Designing a minibinder against UPF0102 protein ENN72_02145

The target is UPF0102 protein ENN72_02145, from a Bacillota bacterium.

Target sequence: MSSNREIGAHAENKAAEYLKQKGYHILEQNFRTPLGEIDIIAKNKRDIVFCEVKYRKGVKAPSLEMINKDKQKKIIKAAYAYIKKNEHKWKKPYDFRFDALGLSDREVIHIEGAFYEC

Starting binder: MAITRDPGGRFSFRDYDAISRLIDAIYSVIDSKEEKNEGLTDEDIEYIEKKEEELDEVLEELSKQ

Structure prediction before any mutation:
Amino acid sequence: MSSNREIGAHAENKAAEYLKQKGYHILEQNFRTPLGEIDIIAKNKRDIVFCEVKYRKGVKAPSLEMINKDKQKKIIKAAYAYIKKNEHKWKKPYDFRFDALGLSDREVIHIEGAFYEC
Amino acid sequence: MAITRDPGGRFSFRDYDAISRLIDAIYSVIDSKEEKNEGLTDEDIEYIEKKEEELDEVLEELSKQ
Repeated sequence: MSSNREIGAHAENKAAEYLKQKGYHILEQNFRTPLGEIDIIAKNKRDIVFCEVKYRKGVKAPSLEMINKDKQKKIIKAAYAYIKKNEHKWKKPYDFRFDALGLSDREVIHIEGAFYEC
Repeated sequence: MAITRDPGGRFSFRDYDAISRLIDAIYSVIDSKEEKNEGLTDEDIEYIEKKEEELDEVLEELSKQ
């Protein structure tokens, strides 16, 4: 059977393909820092989007549970690190958004702005 | 579905220098020790934990606005 890492990689690849079909450009997958990690970082014309991917094995329809506060803080910390590392490369300002993607065997649910709304 | 604020009136990540400085402080310790192939001391860990607590407090306060 696949390890948890292999299962996660499958889900992340499916999520990345979904985002590409929706017009996003994938910037990073599995962006890791000492303070947290982000499954997918993508952009469209206005936004850089930090995505958490959740996969539910054996469910017909995906469900998207609330990302707990500790996980949200880790994702936010990693997002600040990504921005600091890369902002010098950007020729224009971007808005930032935190999304969640819930995947099942058949479906994707995409919640734009799932947390950290200022 | 959550709705982000209008870009003109919303929180900007760059406007929070304190968050950036706290993250930089933590990474500075971790990266320095990794570059030297050294482990974190108890004092390093305590420093990082305190900075992370400060960061969590700032982030929590922002989520209430």

Every structure and binding outcome here comes from computation, not experiment.

1. In the starting binder, our first parent, M1 rests on target I111 and E112, and A2 grazes E112 and E117. Is it true that M1->K + A2->Y would leave binding unaffected? Prediction: yes, essentially. The binder shifts, K1 finds no lasting partner and Y2 only brushes target F96, so this tip probably contributes little. The parent stays.

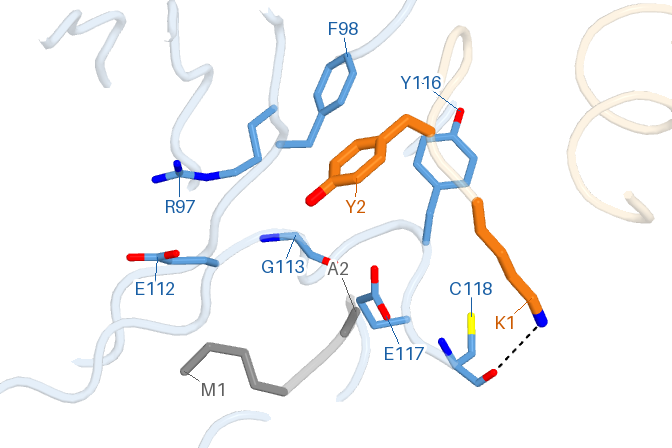
M1->K + A2->Y near target E112 and E117, with old side chains gray, new ones orange and target residues blue. These views use one predicted model apiece and draw its polar contacts as dashes; a bond that most other predictions lack is treated as absent in the text.

2. Binder R10 lies against target D95. Does R10->K enhance affinity, reduce it or leave it alone? Prediction: affinity-neutral. Lysine keeps the charge but merely grazes target E117, suggesting that the D95 contact is dispensable. We keep the parent.

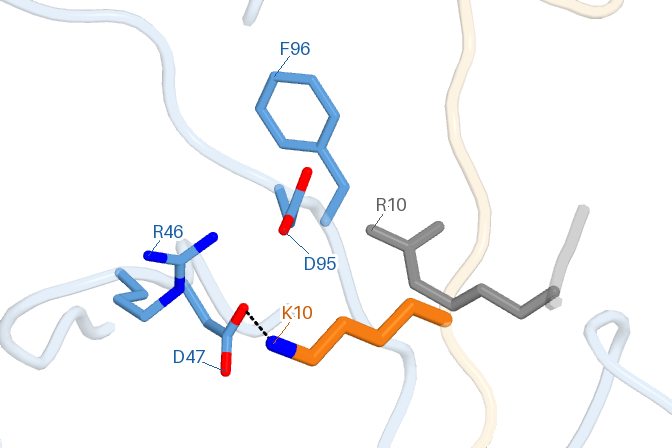
R10->K beside target D47 and D95.

3. Return to binder M1, on target I111 and E112, and its loosely engaged neighbour A2. Weaker or stronger with M1->Q + A2->P? Prediction: neither. The binder moves and both new residues lack steady contacts, again suggesting a tolerant tip. Neither is retained.

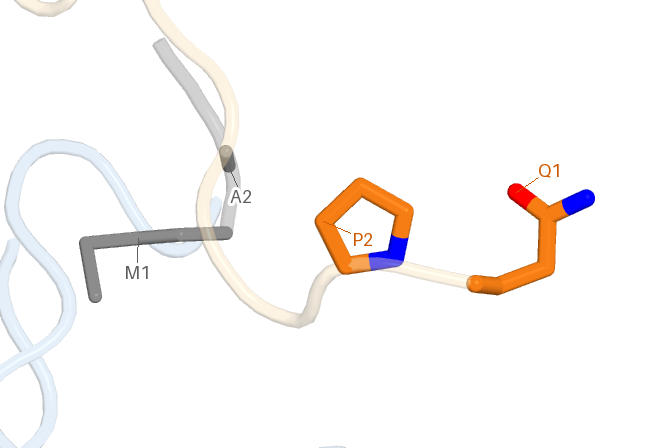
M1->Q + A2->P, with no target residue close enough to draw.

4. Binder R14 has no regular partner on the target. Would R14->N leave binding unaffected? Prediction: yes, about the same. The variant cannot be placed reliably, so its contacts offer no explanation. The parent stands.

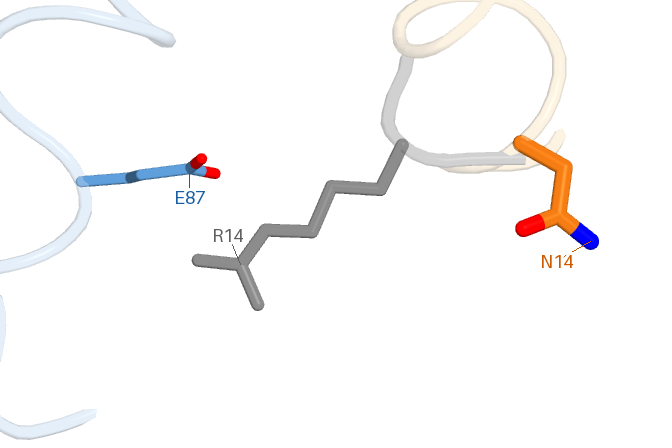
R14->N near target E87.

5. L55, on the binder's second helix, packs against target K77. How would you categorise L55->M? Prediction: affinity-enhancing. Methionine reaches target L35 as well as K77, and its longer, flexible chain may bridge them better. The binder also shifts, gaining a hydrogen bond from Y16 to target E87 and losing one from Y27 to target T33. This becomes the parent.

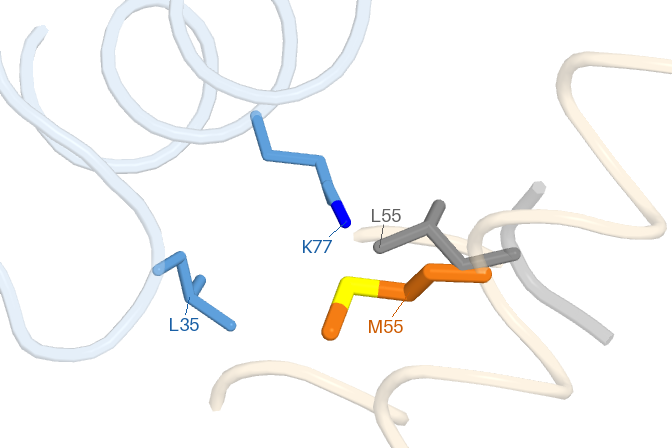
L55->M with target L35 and K77.

6. Binder R10 is now unengaged, while E52 touches target L35 and forms a salt bridge with K77. Weaker or stronger with R10->K + E52->K? Prediction: stronger. K52 stays on target L35 and hydrogen-bonds to the backbone of P34, while K10 makes only glancing contacts. Step 2 hints that the new backbone bond matters more, but E52->K is never tested alone. Both changes carry forward.

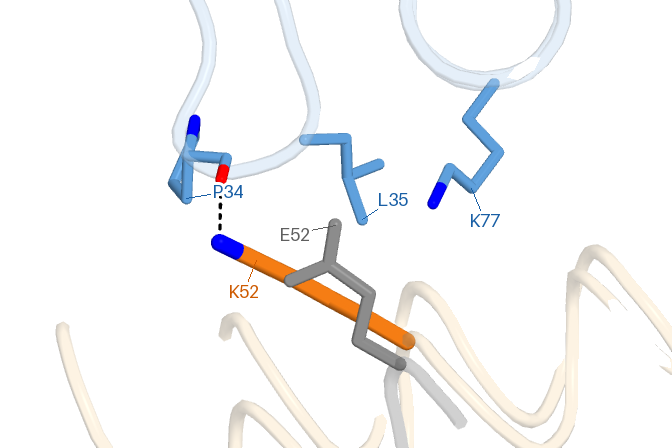
E52->K among target P34, L35 and K77.

7. Binder I3 sits on target I83 and F96. Is binding indifferent to I3->L? Prediction: essentially, yes. Leucine keeps only F96, and that hydrophobic contact apparently suffices in this arrangement. The parent stays.

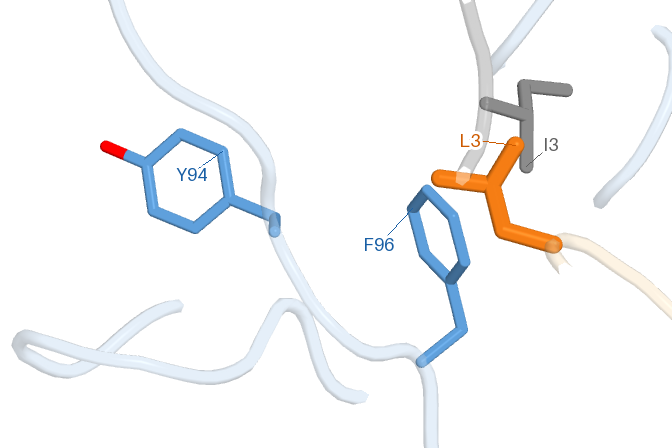
I3->L near target Y94 and F96.

8. Binder L62 just brushes target Y80 and C118. Is L62->V enhancing, reducing or neutral? Prediction: affinity-neutral. The shorter valine has no steady contact, but there was probably little to lose. We keep leucine.

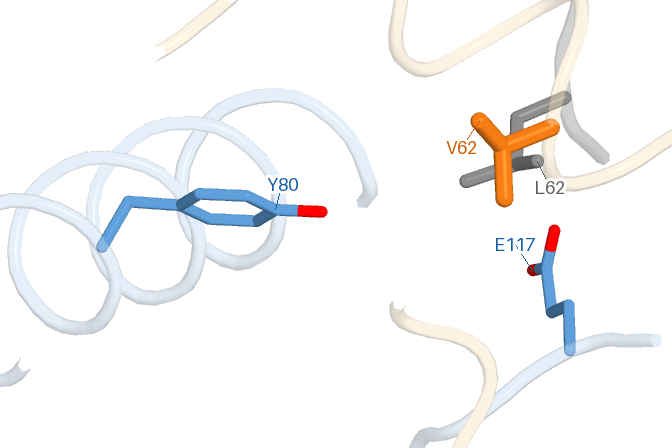
L62->V near target Y80 and E117.

9. Binder I23 nestles among target L35, Y80, A81 and K84, and M55 spans L35 and K77. Weaker or stronger with I23->L + M55->K? Prediction: much weaker, with no dependable binding arrangement. Leucine may fit poorly, or lysine may bring unwelcome charge beside target K77; we cannot separate the two. Both are dropped.

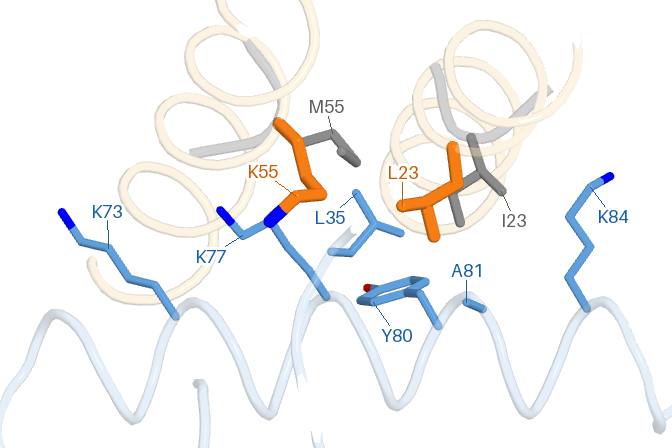
I23->L + M55->K near target L35, K77, Y80, A81 and K84.

10. Binder A2 grazes target E87, and D24 forms a salt bridge with target K84. Would A2->Y + D24->W leave binding unaffected? Prediction: no, it falls sharply, and the complex becomes uncertain. Since A2->Y was tolerated in step 1, albeit in another parent, suspicion falls on replacing a small acid with bulky, uncharged tryptophan. The parent stands.

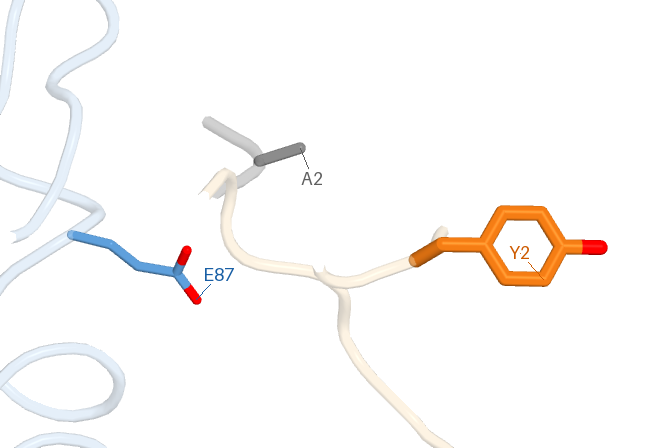
A2->Y near target E87.

11. Y16, on the binder's first helix, rests on target Y80 and hydrogen-bonds to E87. Which category fits Y16->F? Prediction: affinity-neutral. The hydroxyl and its bond disappear, but the binder shifts and the ring settles on target K84, perhaps compensating. Tyrosine stays.

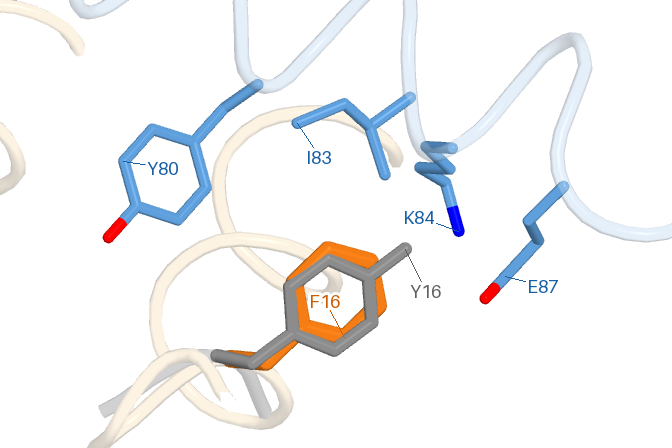
Y16->F among target Y80, I83, K84 and E87.

12. Consider again binder A2, grazing target E87, and D24, paired with target K84. Weaker or stronger with A2->H + D24->E? Prediction: far weaker, without a trustworthy placement. Glutamate preserves the charge, so if position 24 is responsible, length matters too. Histidine could also be at fault, and both are discarded.

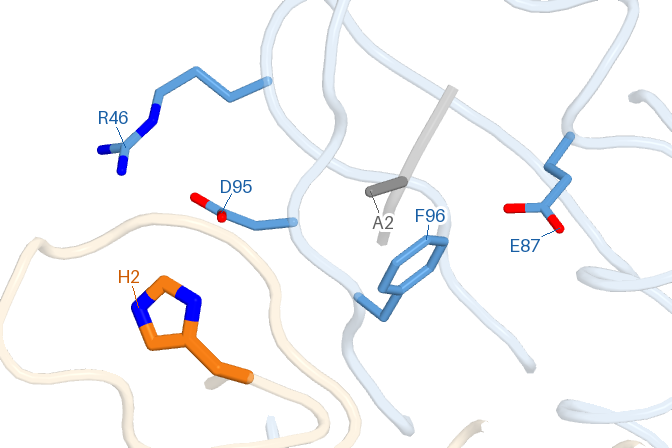
A2->H near target E87, D95 and F96.

13. Binder F11 covers target Y80, I83, F96 and F98, while L59 touches I76 and Y80. Would F11->L + L59->I leave binding unaffected? Prediction: no, binding rises. In the shifted complex L11 has no steady contact, I59 adds target Y116, and binder D56 meets target K73. Better seating of the second helix might outweigh the lost aromatic packing, though neither change is isolated. This is the new parent.

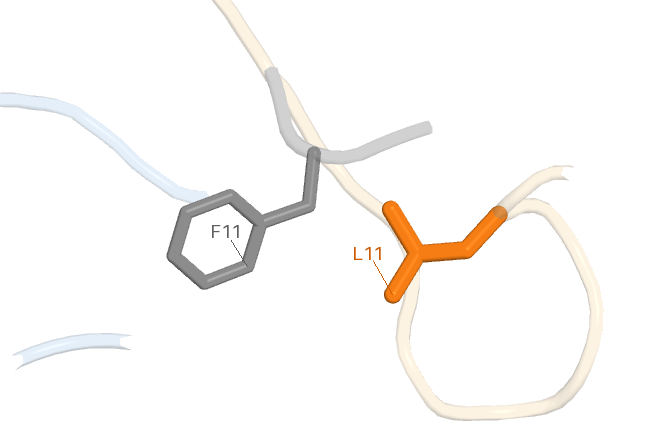
F11->L, with no target residue close enough to draw.

14. Binder M1 now skims target E117, and I3 lies on Y116. How would you classify M1->S + I3->L? Prediction: affinity-enhancing. S1 only brushes target F96, but L3 contacts Y80, F96, F98 and Y116. I3->L was neutral in step 7, so it may now profit from the patch that F11 vacated, although serine could contribute. We keep both.

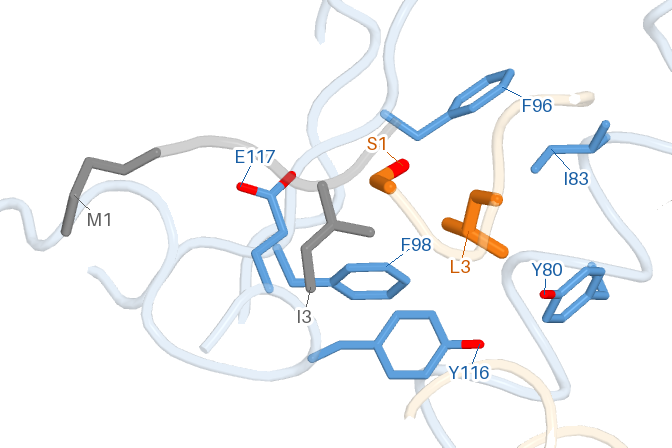
M1->S + I3->L near target Y80, F96, F98 and Y116.

15. Binder Y27 leans on target P34. Weaker or stronger with Y27->Q? Prediction: weaker. Glutamine finds no lasting contact, the binder shifts, and its L3 leaves target Y80. An aromatic face probably suits the proline ring better than a flexible amide does. The parent stays.

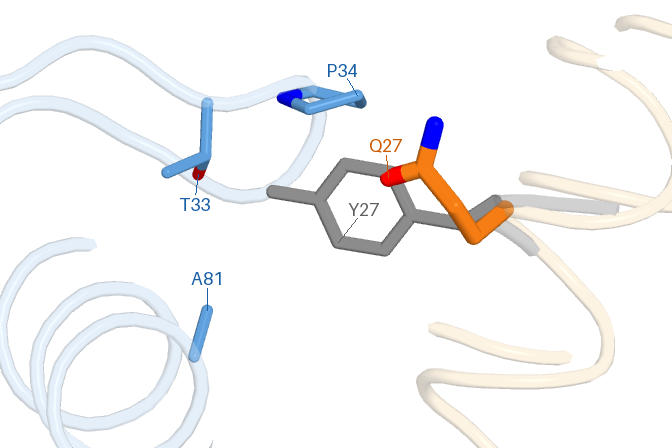
Y27->Q beside target T33, P34 and A81.

16. Binder K10 and F13 currently have no steady hold on the target. Would K10->R + F13->M leave binding unaffected? Prediction: no, it rises. R10 forms a salt bridge with target D47, despite lying against positive R97, and M13 packs on I83 and F96. As the binder shifts, its G9 pairs backbone to backbone with target F98, and S12 gains a backbone hydrogen bond to target Y80. The changes may jointly seat this loop along the target's strand. Both carry forward.

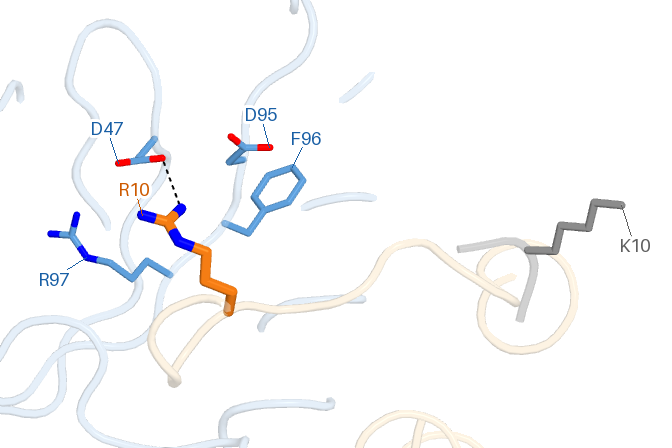
K10->R near target D47, D95, F96 and R97.

17. Binder M13 rests on target I83 and F96. Is M13->E enhancing, reducing or neutral? Prediction: affinity-reducing. Glutamate loses that packing, and the shifted binder also gives up its bonds from G9 to target F98 and R10 to target D47. A charge is probably too costly to bury here, unsettling the whole loop. We keep methionine.

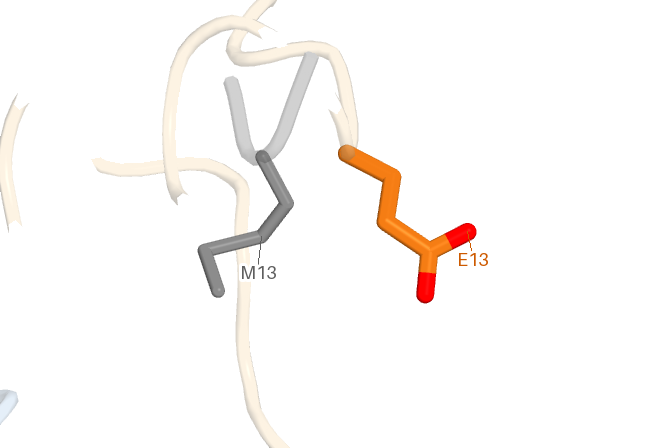
M13->E, with no target residue close enough to draw.

18. Binder I26 grazes target L35, and L62 grazes Y80 and Y116. Weaker or stronger with I26->W + L62->F? Prediction: much weaker. W26 packs on target P34 and L35, and F62 on Y116. However, binder I30 and K52 lose their hold on target P34, and Y16 loses its hydrogen bond to the backbone of target K84. Either large ring may displace better contacts, so added packing need not help. The parent stands.

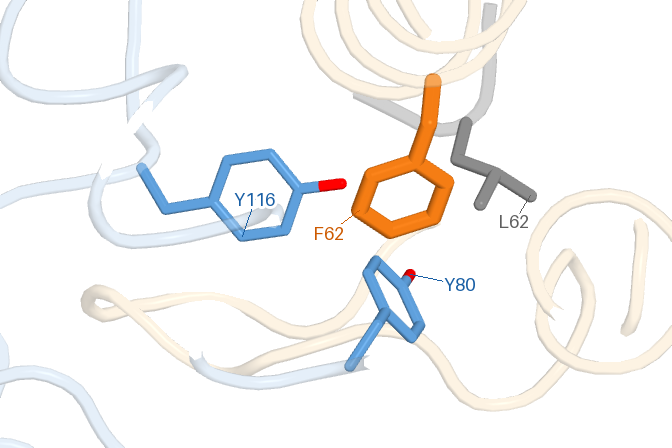
L62->F beside target Y80 and Y116.

The best design comes from step 16 and is predicted to bind far better than the start. It carries M1->S + I3->L + F11->L + F13->M + E52->K + L55->M + L59->I, with arginine restored at position 10.

Final binder: SALTRDPGGRLSMRDYDAISRLIDAIYSVIDSKEEKNEGLTDEDIEYIEKKKEEMDEVIEELSKQ

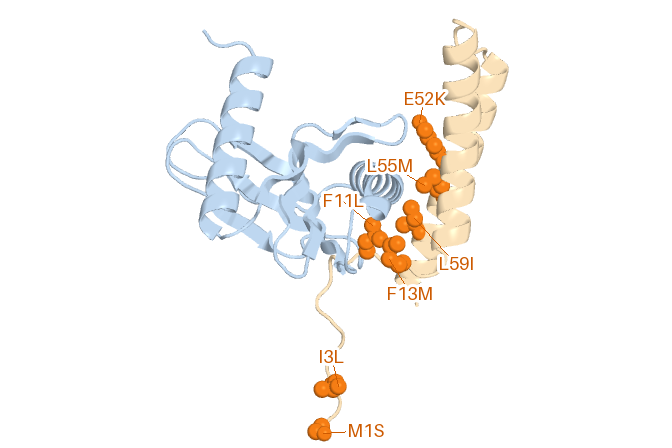
The final complex, with the target pale blue, the binder pale orange and side chains that differ from the start as orange spheres.

So what does this target want? The predictions favor hydrophobic cover for its Y80, I83, F96 and F98, supplied in the final model by binder L11 and M13, with I19 and I23 also on Y80. That binder loop is secured by backbone bonds from G9 and L11 to the target's strand and a salt bridge from R10 to target D47.

On the binder's first helix, they favor an aromatic residue at 16, aspartate at 24 opposite target K84, and tyrosine at 27 against target P34. On the second, they favor lysine at 52 for the backbone of target P34, methionine at 55 across target L35 and K77, and isoleucine at 59 against target I76, Y80 and Y116. Binder D56 adds a salt bridge to target K77.

They argue against glutamate at binder position 13 and glutamine at 27. More tentatively, because these changes come in pairs, they discourage replacing D24, combining leucine at 23 with lysine at 55, and crowding 26 and 62 with large rings.